# Reshaping a minibinder against an archaeal SseB family protein

The surface we are covering belongs to an archaeal SseB family protein. It combines helices and strands, with exposed hydrophobic side chains set among charged ones. Our minibinder, 77 residues long, lays two helices across it.

Target: MDETTLKEWIINFVKNKDLMYRKLVSYEEAEKTVLFHFKDKDQAYFILPQLNQSIFLLIKEDGQKTIVCLASRDNLKFLIDNWSSFSVVNDLNFVFVSVQTNKRWIINPGVHSKICDDDSLVFGLESMYSATFES

Starting binder: DEEEEEEDAEDEWDLEDQLENLKQFRRYVKRELRAAAGSGDEEERRKYEKLLKRLEKWIRYLEERLEEVIRRRRRRQ

Predicted structure:
Amino acid sequence: MDETTLKEWIINFVKNKDLMYRKLVSYEEAEKTVLFHFKDKDQAYFILPQLNQSIFLLIKEDGQKTIVCLASRDNLKFLIDNWSSFSVVNDLNFVFVSVQTNKRWIINPGVHSKICDDDSLVFGLESMYSATFES
Amino acid sequence: DEEEEEEDAEDEWDLEDQLENLKQFRRYVKRELRAAAGSGDEEERRKYEKLLKRLEKWIRYLEERLEEVIRRRRRRQ
Repeated sequence: MDETTLKEWIINFVKNKDLMYRKLVSYEEAEKTVLFHFKDKDQAYFILPQLNQSIFLLIKEDGQKTIVCLASRDNLKFLIDNWSSFSVVNDLNFVFVSVQTNKRWIINPGVHSKICDDDSLVFGLESMYSATFES
Repeated sequence: DEEEEEEDAEDEWDLEDQLENLKQFRRYVKRELRAAAGSGDEEERRKYEKLLKRLEKWIRYLEERLEEVIRRRRRRQ
């Protein structure tokens, strides 16, 4: 249920965002993955409602990678706890989604780490999450 | 140039997503900076001022990259 709902949400999200860019050619669905074919590149979106250790096999693949998960404090904690592993991965995005409120939060750990030092990191991530989903 | 073309294609979508995320973060940082200044918490004020300065630098860099990518795309048309 959550995987299907989240997959449908992200497909609609990408299609709507692409209305401005007109680059999306097609997409292919698998059980836990959506592969978007754009005119200039492919992007894999991995549907993982609850973040867990299996993500580390997924992020080893080349190219743009996006992990789509539910907005939850457990998932935020997983992101923070493993930040050092994610922040060294090129072209990795996380999309936290609240289907019920139709809100999302997108974070690229590699880019964000170039901006924040260790003292500000956890506080900033928690504050952005709270502002998006708990305000 | 093939490298130039590939770089432009990869960057436009990603640059706009990264900019949106950083601008959302900037709004938060400005809010926290105002709160720290209002409460007289000098340590928090300096922390957020430093962060805001780095954040503004990155936003400007990405905006310049995005303008470059868009300009190169238009030349290819």

Every structure and outcome here is computed, with the interface judged in predicted complexes rather than measured. Each round swaps binder residues in the working design, our best so far.

## The target's hydrophobic patch and its rim

We begin with Glu12 to Asp, Gln24 to Met and Leu51 to Val. Once these are made, the predicted interaction is about preserved, so the working design stays. Gln24 hydrogen-bonds to target Thr132, Leu51 rests on target Cys116, and Glu12 has no lasting partner. The variant's placement is uncertain, leaving its contacts unknown.

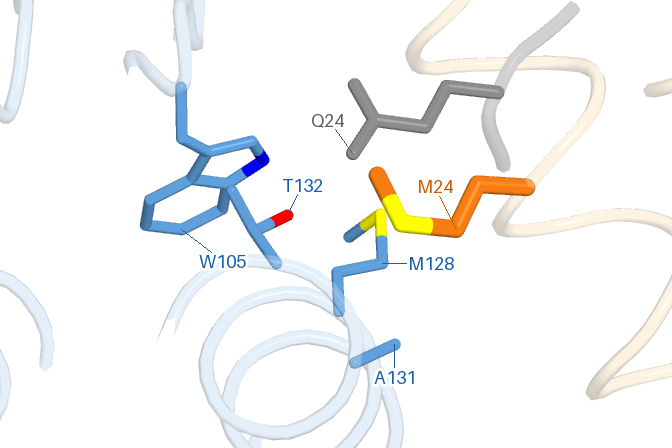
Gln24 to Met near target Trp105, Met128 and Thr132, with old side chains gray, new ones orange and target residues blue in all close-ups. Dashes in these pictures mark polar contacts in a single prediction; the text counts only contacts that most of the models share.

Round two brings Phe25 to Pro and Trp58 to Gln. This complex is predicted to hold less tightly. Phe25 covers target His112, Cys116 and Met128, while Trp58 lies against target Lys114 and Ile115. No reliable pose emerges, but losing two rings and putting proline in a helix are plausible costs.

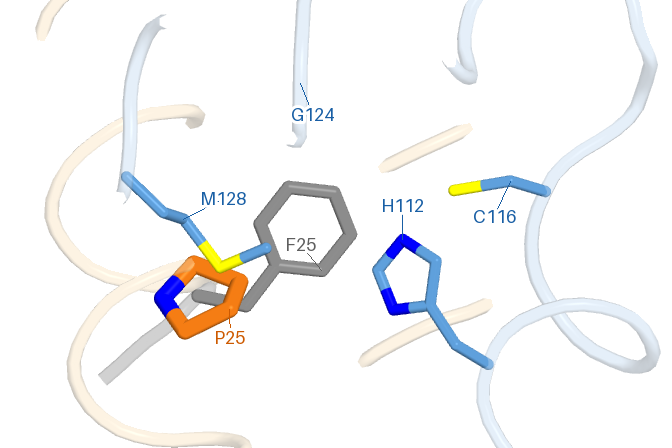
Phe25 to Pro, overlaid on the earlier pose, near target His112, Cys116 and Met128.

Next we build Glu16 to Met, Glu20 to Gln, Lys47 to Ser and Trp58 to Leu. The variant is expected to bind about equally well. Gln20 gives up the salt bridge to target Arg104, and Leu58 keeps only target Ile115. Met16 still just grazes the target, while Ser47 settles against target Phe123. With new contacts elsewhere, gains may offset losses.

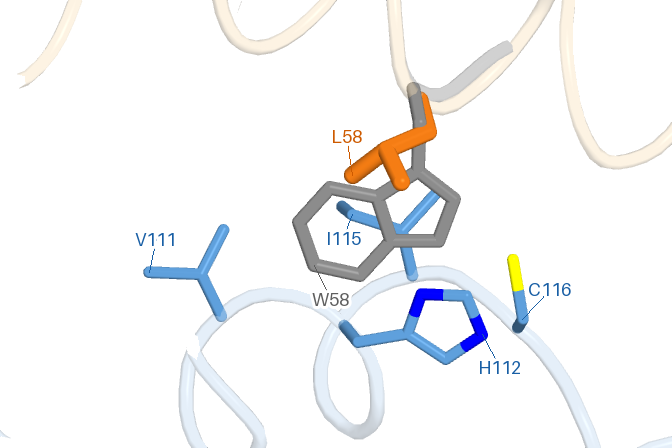
Trp58 to Leu near target His112 and Ile115, with the old binder overlaid on the new pose.

Now take Lys47 to Leu, Tyr48 to Leu and Leu51 to His. In silico, affinity is on par with the working design. The original residues sit by target Phe123 and Cys116, but we cannot place their replacements with confidence.

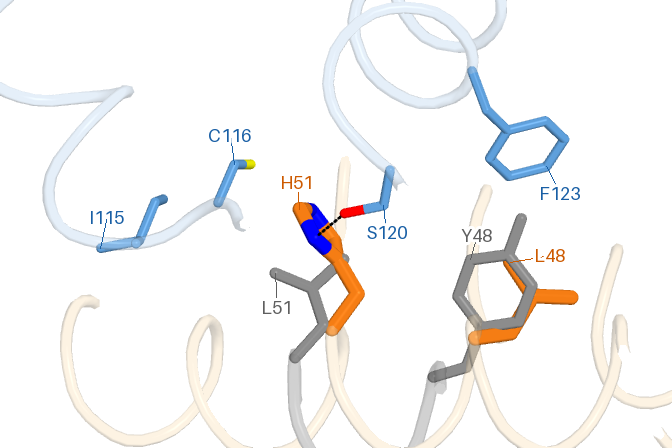
Leu51 to His and Tyr48 to Leu near target Cys116 and Phe123.

With Glu20 to Asp and Tyr48 to Ile, the modelled interaction is again about preserved. The shorter Asp20 loses the salt bridge to target Arg104, and Ile48 only brushes target Phe123, where tyrosine packed. Neither contact seems essential here.

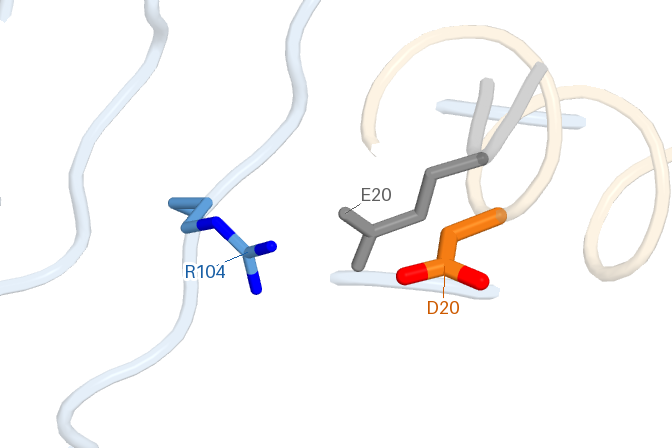
Glu20 to Asp beside target Arg104.

Round six pairs Asp14 to Gln with Tyr48 to Arg. The complex is predicted to hold about as tightly as before. Asp14 only skims target Lys41, Gln43 and Gln64, so it may have little to lose, though the variant's pose is unsettled.

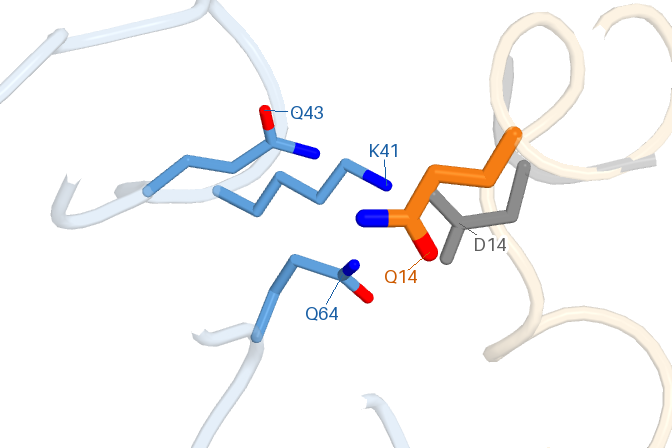
Asp14 to Gln, overlaid on the earlier pose, near target Lys41, Gln43 and Gln64.

Then come Phe25 to His, Lys47 to Arg and Trp58 to Phe. This is predicted to be a far stronger binder, and it becomes the working design. The pose shifts. His25 leaves target His112 and Cys116, keeps Met128, and hydrogen-bonds to target Ser127 and the Met128 backbone. Arg47 packs against target Phe123, which lysine hardly reached. Phe58 trades target Lys114 for Val111 and His112, keeping Ile115. A polar ring at 25 and a smaller ring at 58 may let the helices seat better, but no swap earns the credit alone.

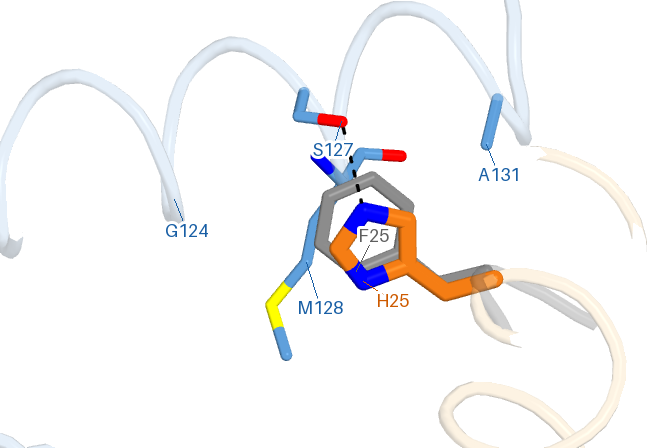
Phe25 to His near target Ser127, Met128 and Ala131, with the old binder overlaid on the new pose.

## The binder's opening loop and neighboring helices

Round eight combines Asp11 to Thr, Trp13 to Tyr, Gln18 to Val and Arg47 to Trp. Computed affinity falls sharply. In the working design, Asp11 forms a salt bridge with target Lys41, Trp13 spans target Val14, Lys17, Tyr21 and Phe38, Gln18 meets target Ile106, and Arg47 meets target Phe123. Removing a charge and shrinking a broad ring could both hurt, but there is no trustworthy pose to check.

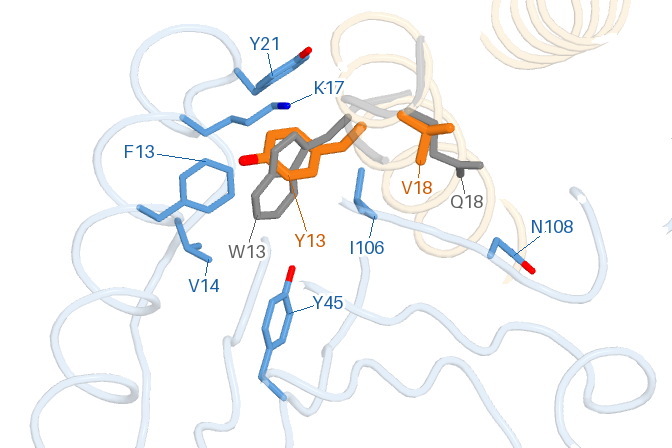
Trp13 to Tyr and Gln18 to Val, overlaid on the earlier pose, near target Val14, Tyr21 and Ile106.

Once Glu6 to Ile, Tyr48 to Arg and Leu51 to Glu are made, the predicted interaction is badly undermined. Ile6 finds target Lys39 and Asp40, but positions 48 and 51 both leave target Phe123. The binder shifts, and Asp14, Asn21 and His25 lose hydrogen bonds. The cost may lie in that overall rearrangement.

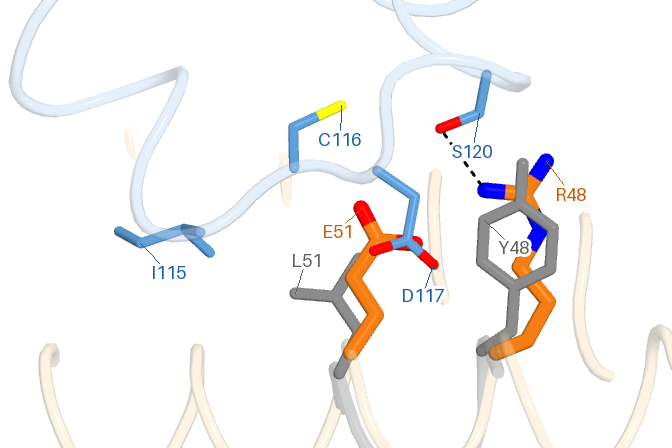
Leu51 to Glu and Tyr48 to Arg near target Asp117 and Ser120, with the old binder overlaid on the new pose.

Consider Glu6 to Arg, Glu10 to Met and Glu20 to Leu. The complex is expected to hold about as tightly as the working design's. Met10 removes a like-charge encounter with target Asp91, but Arg6 creates one with target Lys114. Leu20 surrenders the salt bridge to target Arg104, again without an evident net cost.

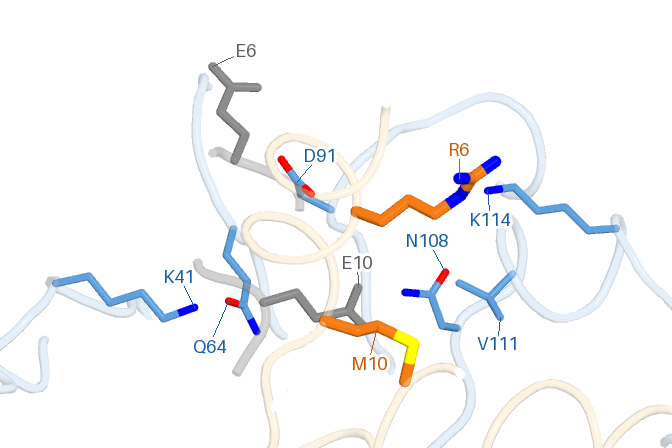
Glu10 to Met and Glu6 to Arg near target Asp91, Val111 and Lys114.

## The second helix and the target's 111–127 stretch

Our next variant carries Leu51 to Glu and Leu55 to Thr. It is predicted to be the stronger binder and becomes the working design. Glu51 keeps target Phe123 but loses Gly124, position 55 has no stable contact either way, and binder Tyr28 gains target Ser130. These contacts hardly explain the gain. Notice that Glu51 also appeared in round nine, so its company evidently matters.

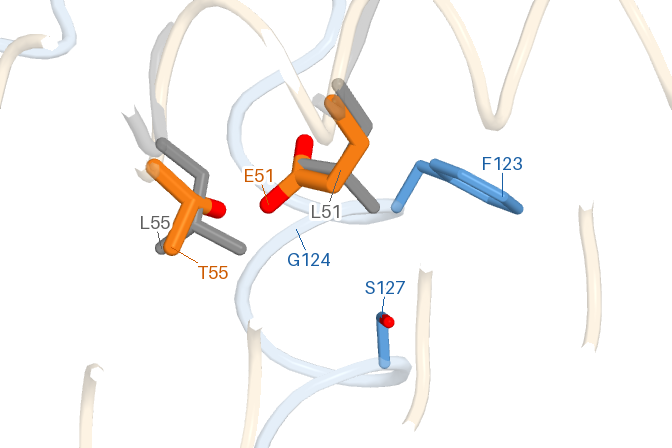
Leu51 to Glu and Leu55 to Thr near target Phe123, Gly124 and Ser127.

Round twelve makes Gln18 to Tyr, Val29 to Leu, Arg54 to Trp and Phe58 to Val. In silico, affinity declines steeply. Gln18 and Val29 make only glancing contact, but Arg54 lies on target Cys116 and hydrogen-bonds to target Ser120, while Phe58 covers target Val111, His112 and Ile115. Those two are the natural suspects, although the variant's pose is unreliable.

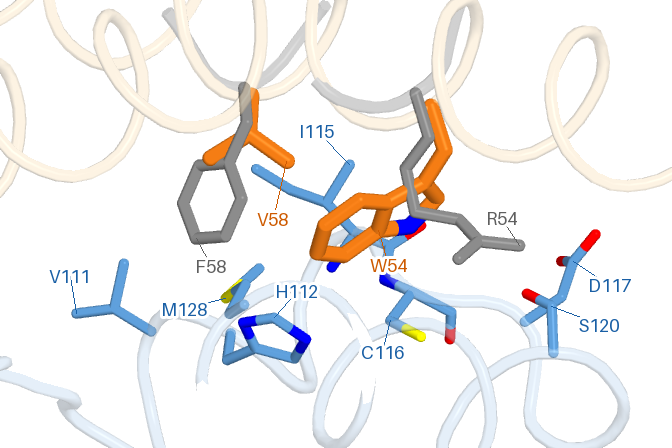
Arg54 to Trp and Phe58 to Val near target Val111, Ile115 and Ser120.

## The first helix and the target's 104–107 strand

With Glu3 to Leu, Gln24 to Arg and Tyr48 to Arg, the modelled interaction weakens. Position 3 remains without a partner. Arg24 exchanges a hydrogen bond to the target's Ala131 backbone for one to Thr132, and Arg48 keeps target Phe123 while bonding to Ser127. Binder Asn21, however, loses its bond to the target's Arg104 backbone, which may outweigh these gains.

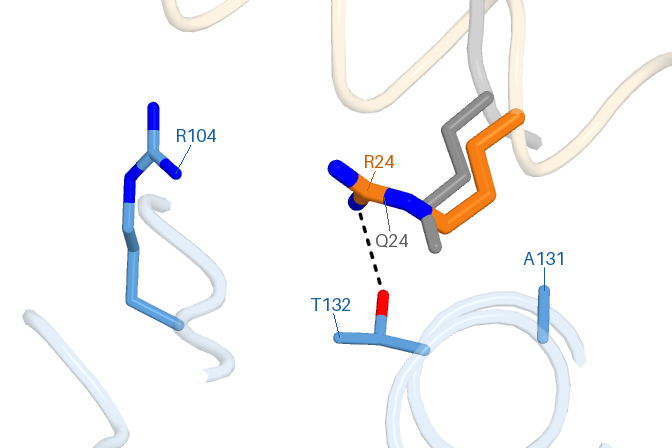
Gln24 to Arg near target Arg104, Ala131 and Thr132.

Now we combine Asp17 to Asn, Gln18 to Asn, Gln24 to Arg and Tyr48 to Arg. This complex is predicted to hold more tightly, and all four swaps are carried forward. Asn17 replaces salt bridges to target Lys17 and Arg104 with a hydrogen bond to Lys17. Asn18, where glutamine only grazed the surface, packs against target Val111. Arg24 now bonds to both target Thr132 and the Arg104 backbone, while Arg48 makes only light contact. In the shifted pose, binder Asn21 trades backbone bonds for bonds to target Trp105 and His112. Both arginines were present in the previous round, so the difference points to the asparagine pair, the retained Glu3, or both.

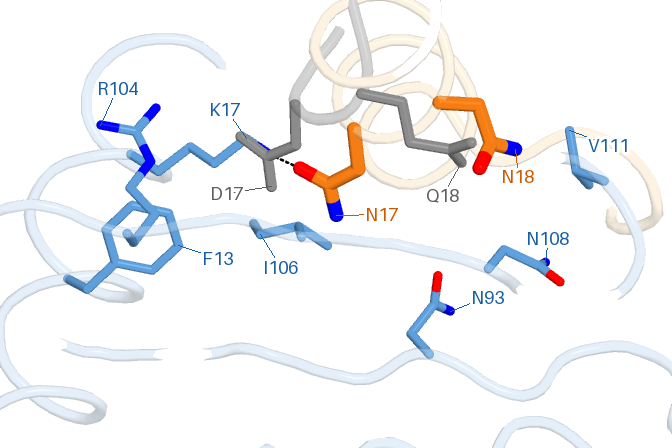
Asp17 to Asn and Gln18 to Asn near target Lys17, Arg104, Ile106 and Val111.

From there we build Glu16 to Asp, Asn17 to His, His25 to Ser and Phe58 to Gly. The variant is expected to bind far more weakly. Positions 16 and 17 lose hydrogen bonds to target Tyr21 and Lys17. Ser25 leaves target His112 and Ile115 for Met128, and Gly58 scarcely reaches the patch that phenylalanine covered. As the pose moves, binder Trp13 loses packing too. Stripping away two rings probably leaves the hydrophobic surface poorly covered.

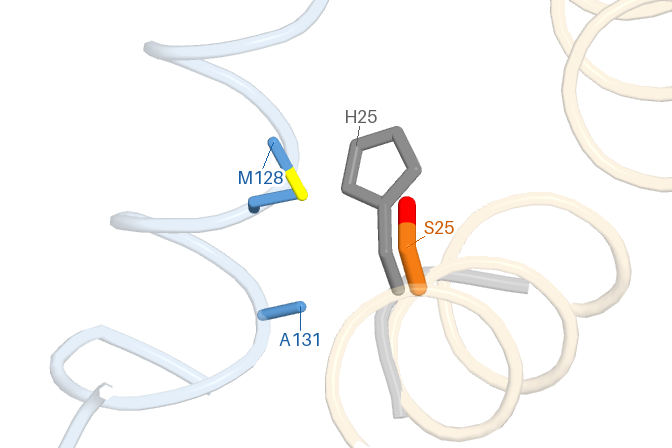
His25 to Ser near target Met128 and Ala131, with the old binder overlaid on the new pose.

Round sixteen introduces Asp14 to Val, Glu20 to Gln, Asn21 to Thr and Tyr28 to Lys. Computed affinity drops heavily. At stake are Asp14's bond to target Gln64, Glu20's salt bridge to target Arg104, Asn21's two hydrogen bonds, and Tyr28's packing across target Phe123, Gly124 and Ser127. Gln20 was tolerated earlier, so suspicion leans toward the others, but no dependable pose settles it.

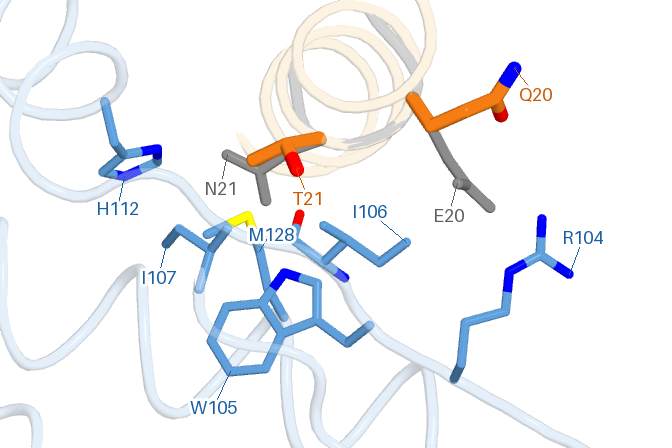
Asn21 to Thr and Glu20 to Gln, overlaid on the earlier pose, near target Arg104, Trp105 and His112.

## What this surface asks of a binder

The best design comes from round fourteen and accumulates the swaps of rounds seven, eleven and fourteen. It is predicted to bind far better than the start, with a confidently modelled interface.

Final binder: DEEEEEEDAEDEWDLENNLENLKRHRRYVKRELRAAAGSGDEEERRRREKELKRTEKFIRYLEERLEEVIRRRRRRQ

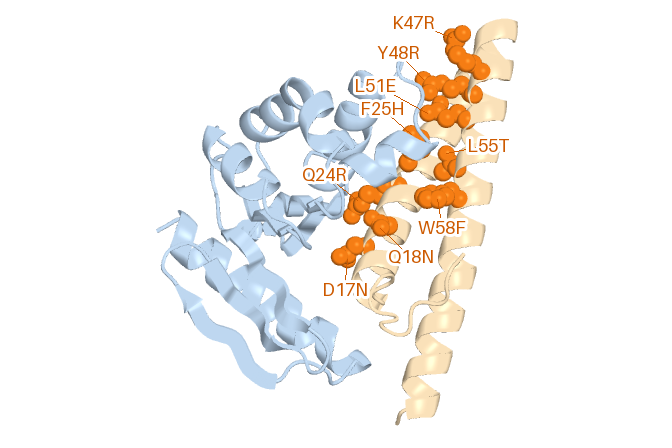
The final complex, with the target pale blue, the binder pale orange and side chains changed from the start as orange spheres.

The predictions favor rings over the target's hydrophobic surfaces: binder Trp13 by Val14, Tyr21 and Phe38, His25 and Phe58 around Ile115, and Tyr28 on Phe123. Between them, they favor hydrogen-bonding side chains, with binder Asn17 reaching target Lys17, Asn21 reaching Trp105 and His112, and Arg24 reaching Thr132 and the Arg104 backbone. At the edges, binder Asp11 and Arg54 complement target Lys41 and Asp117.

The salt bridge from binder position 20 looks dispensable, and the effects at 48 and 51 depend on the accompanying swaps. Since swaps always come in groups, these preferences remain inferences. The predictions argue most clearly against combinations that put proline or serine at 25, very small side chains at 58, or strip several anchoring contacts at once.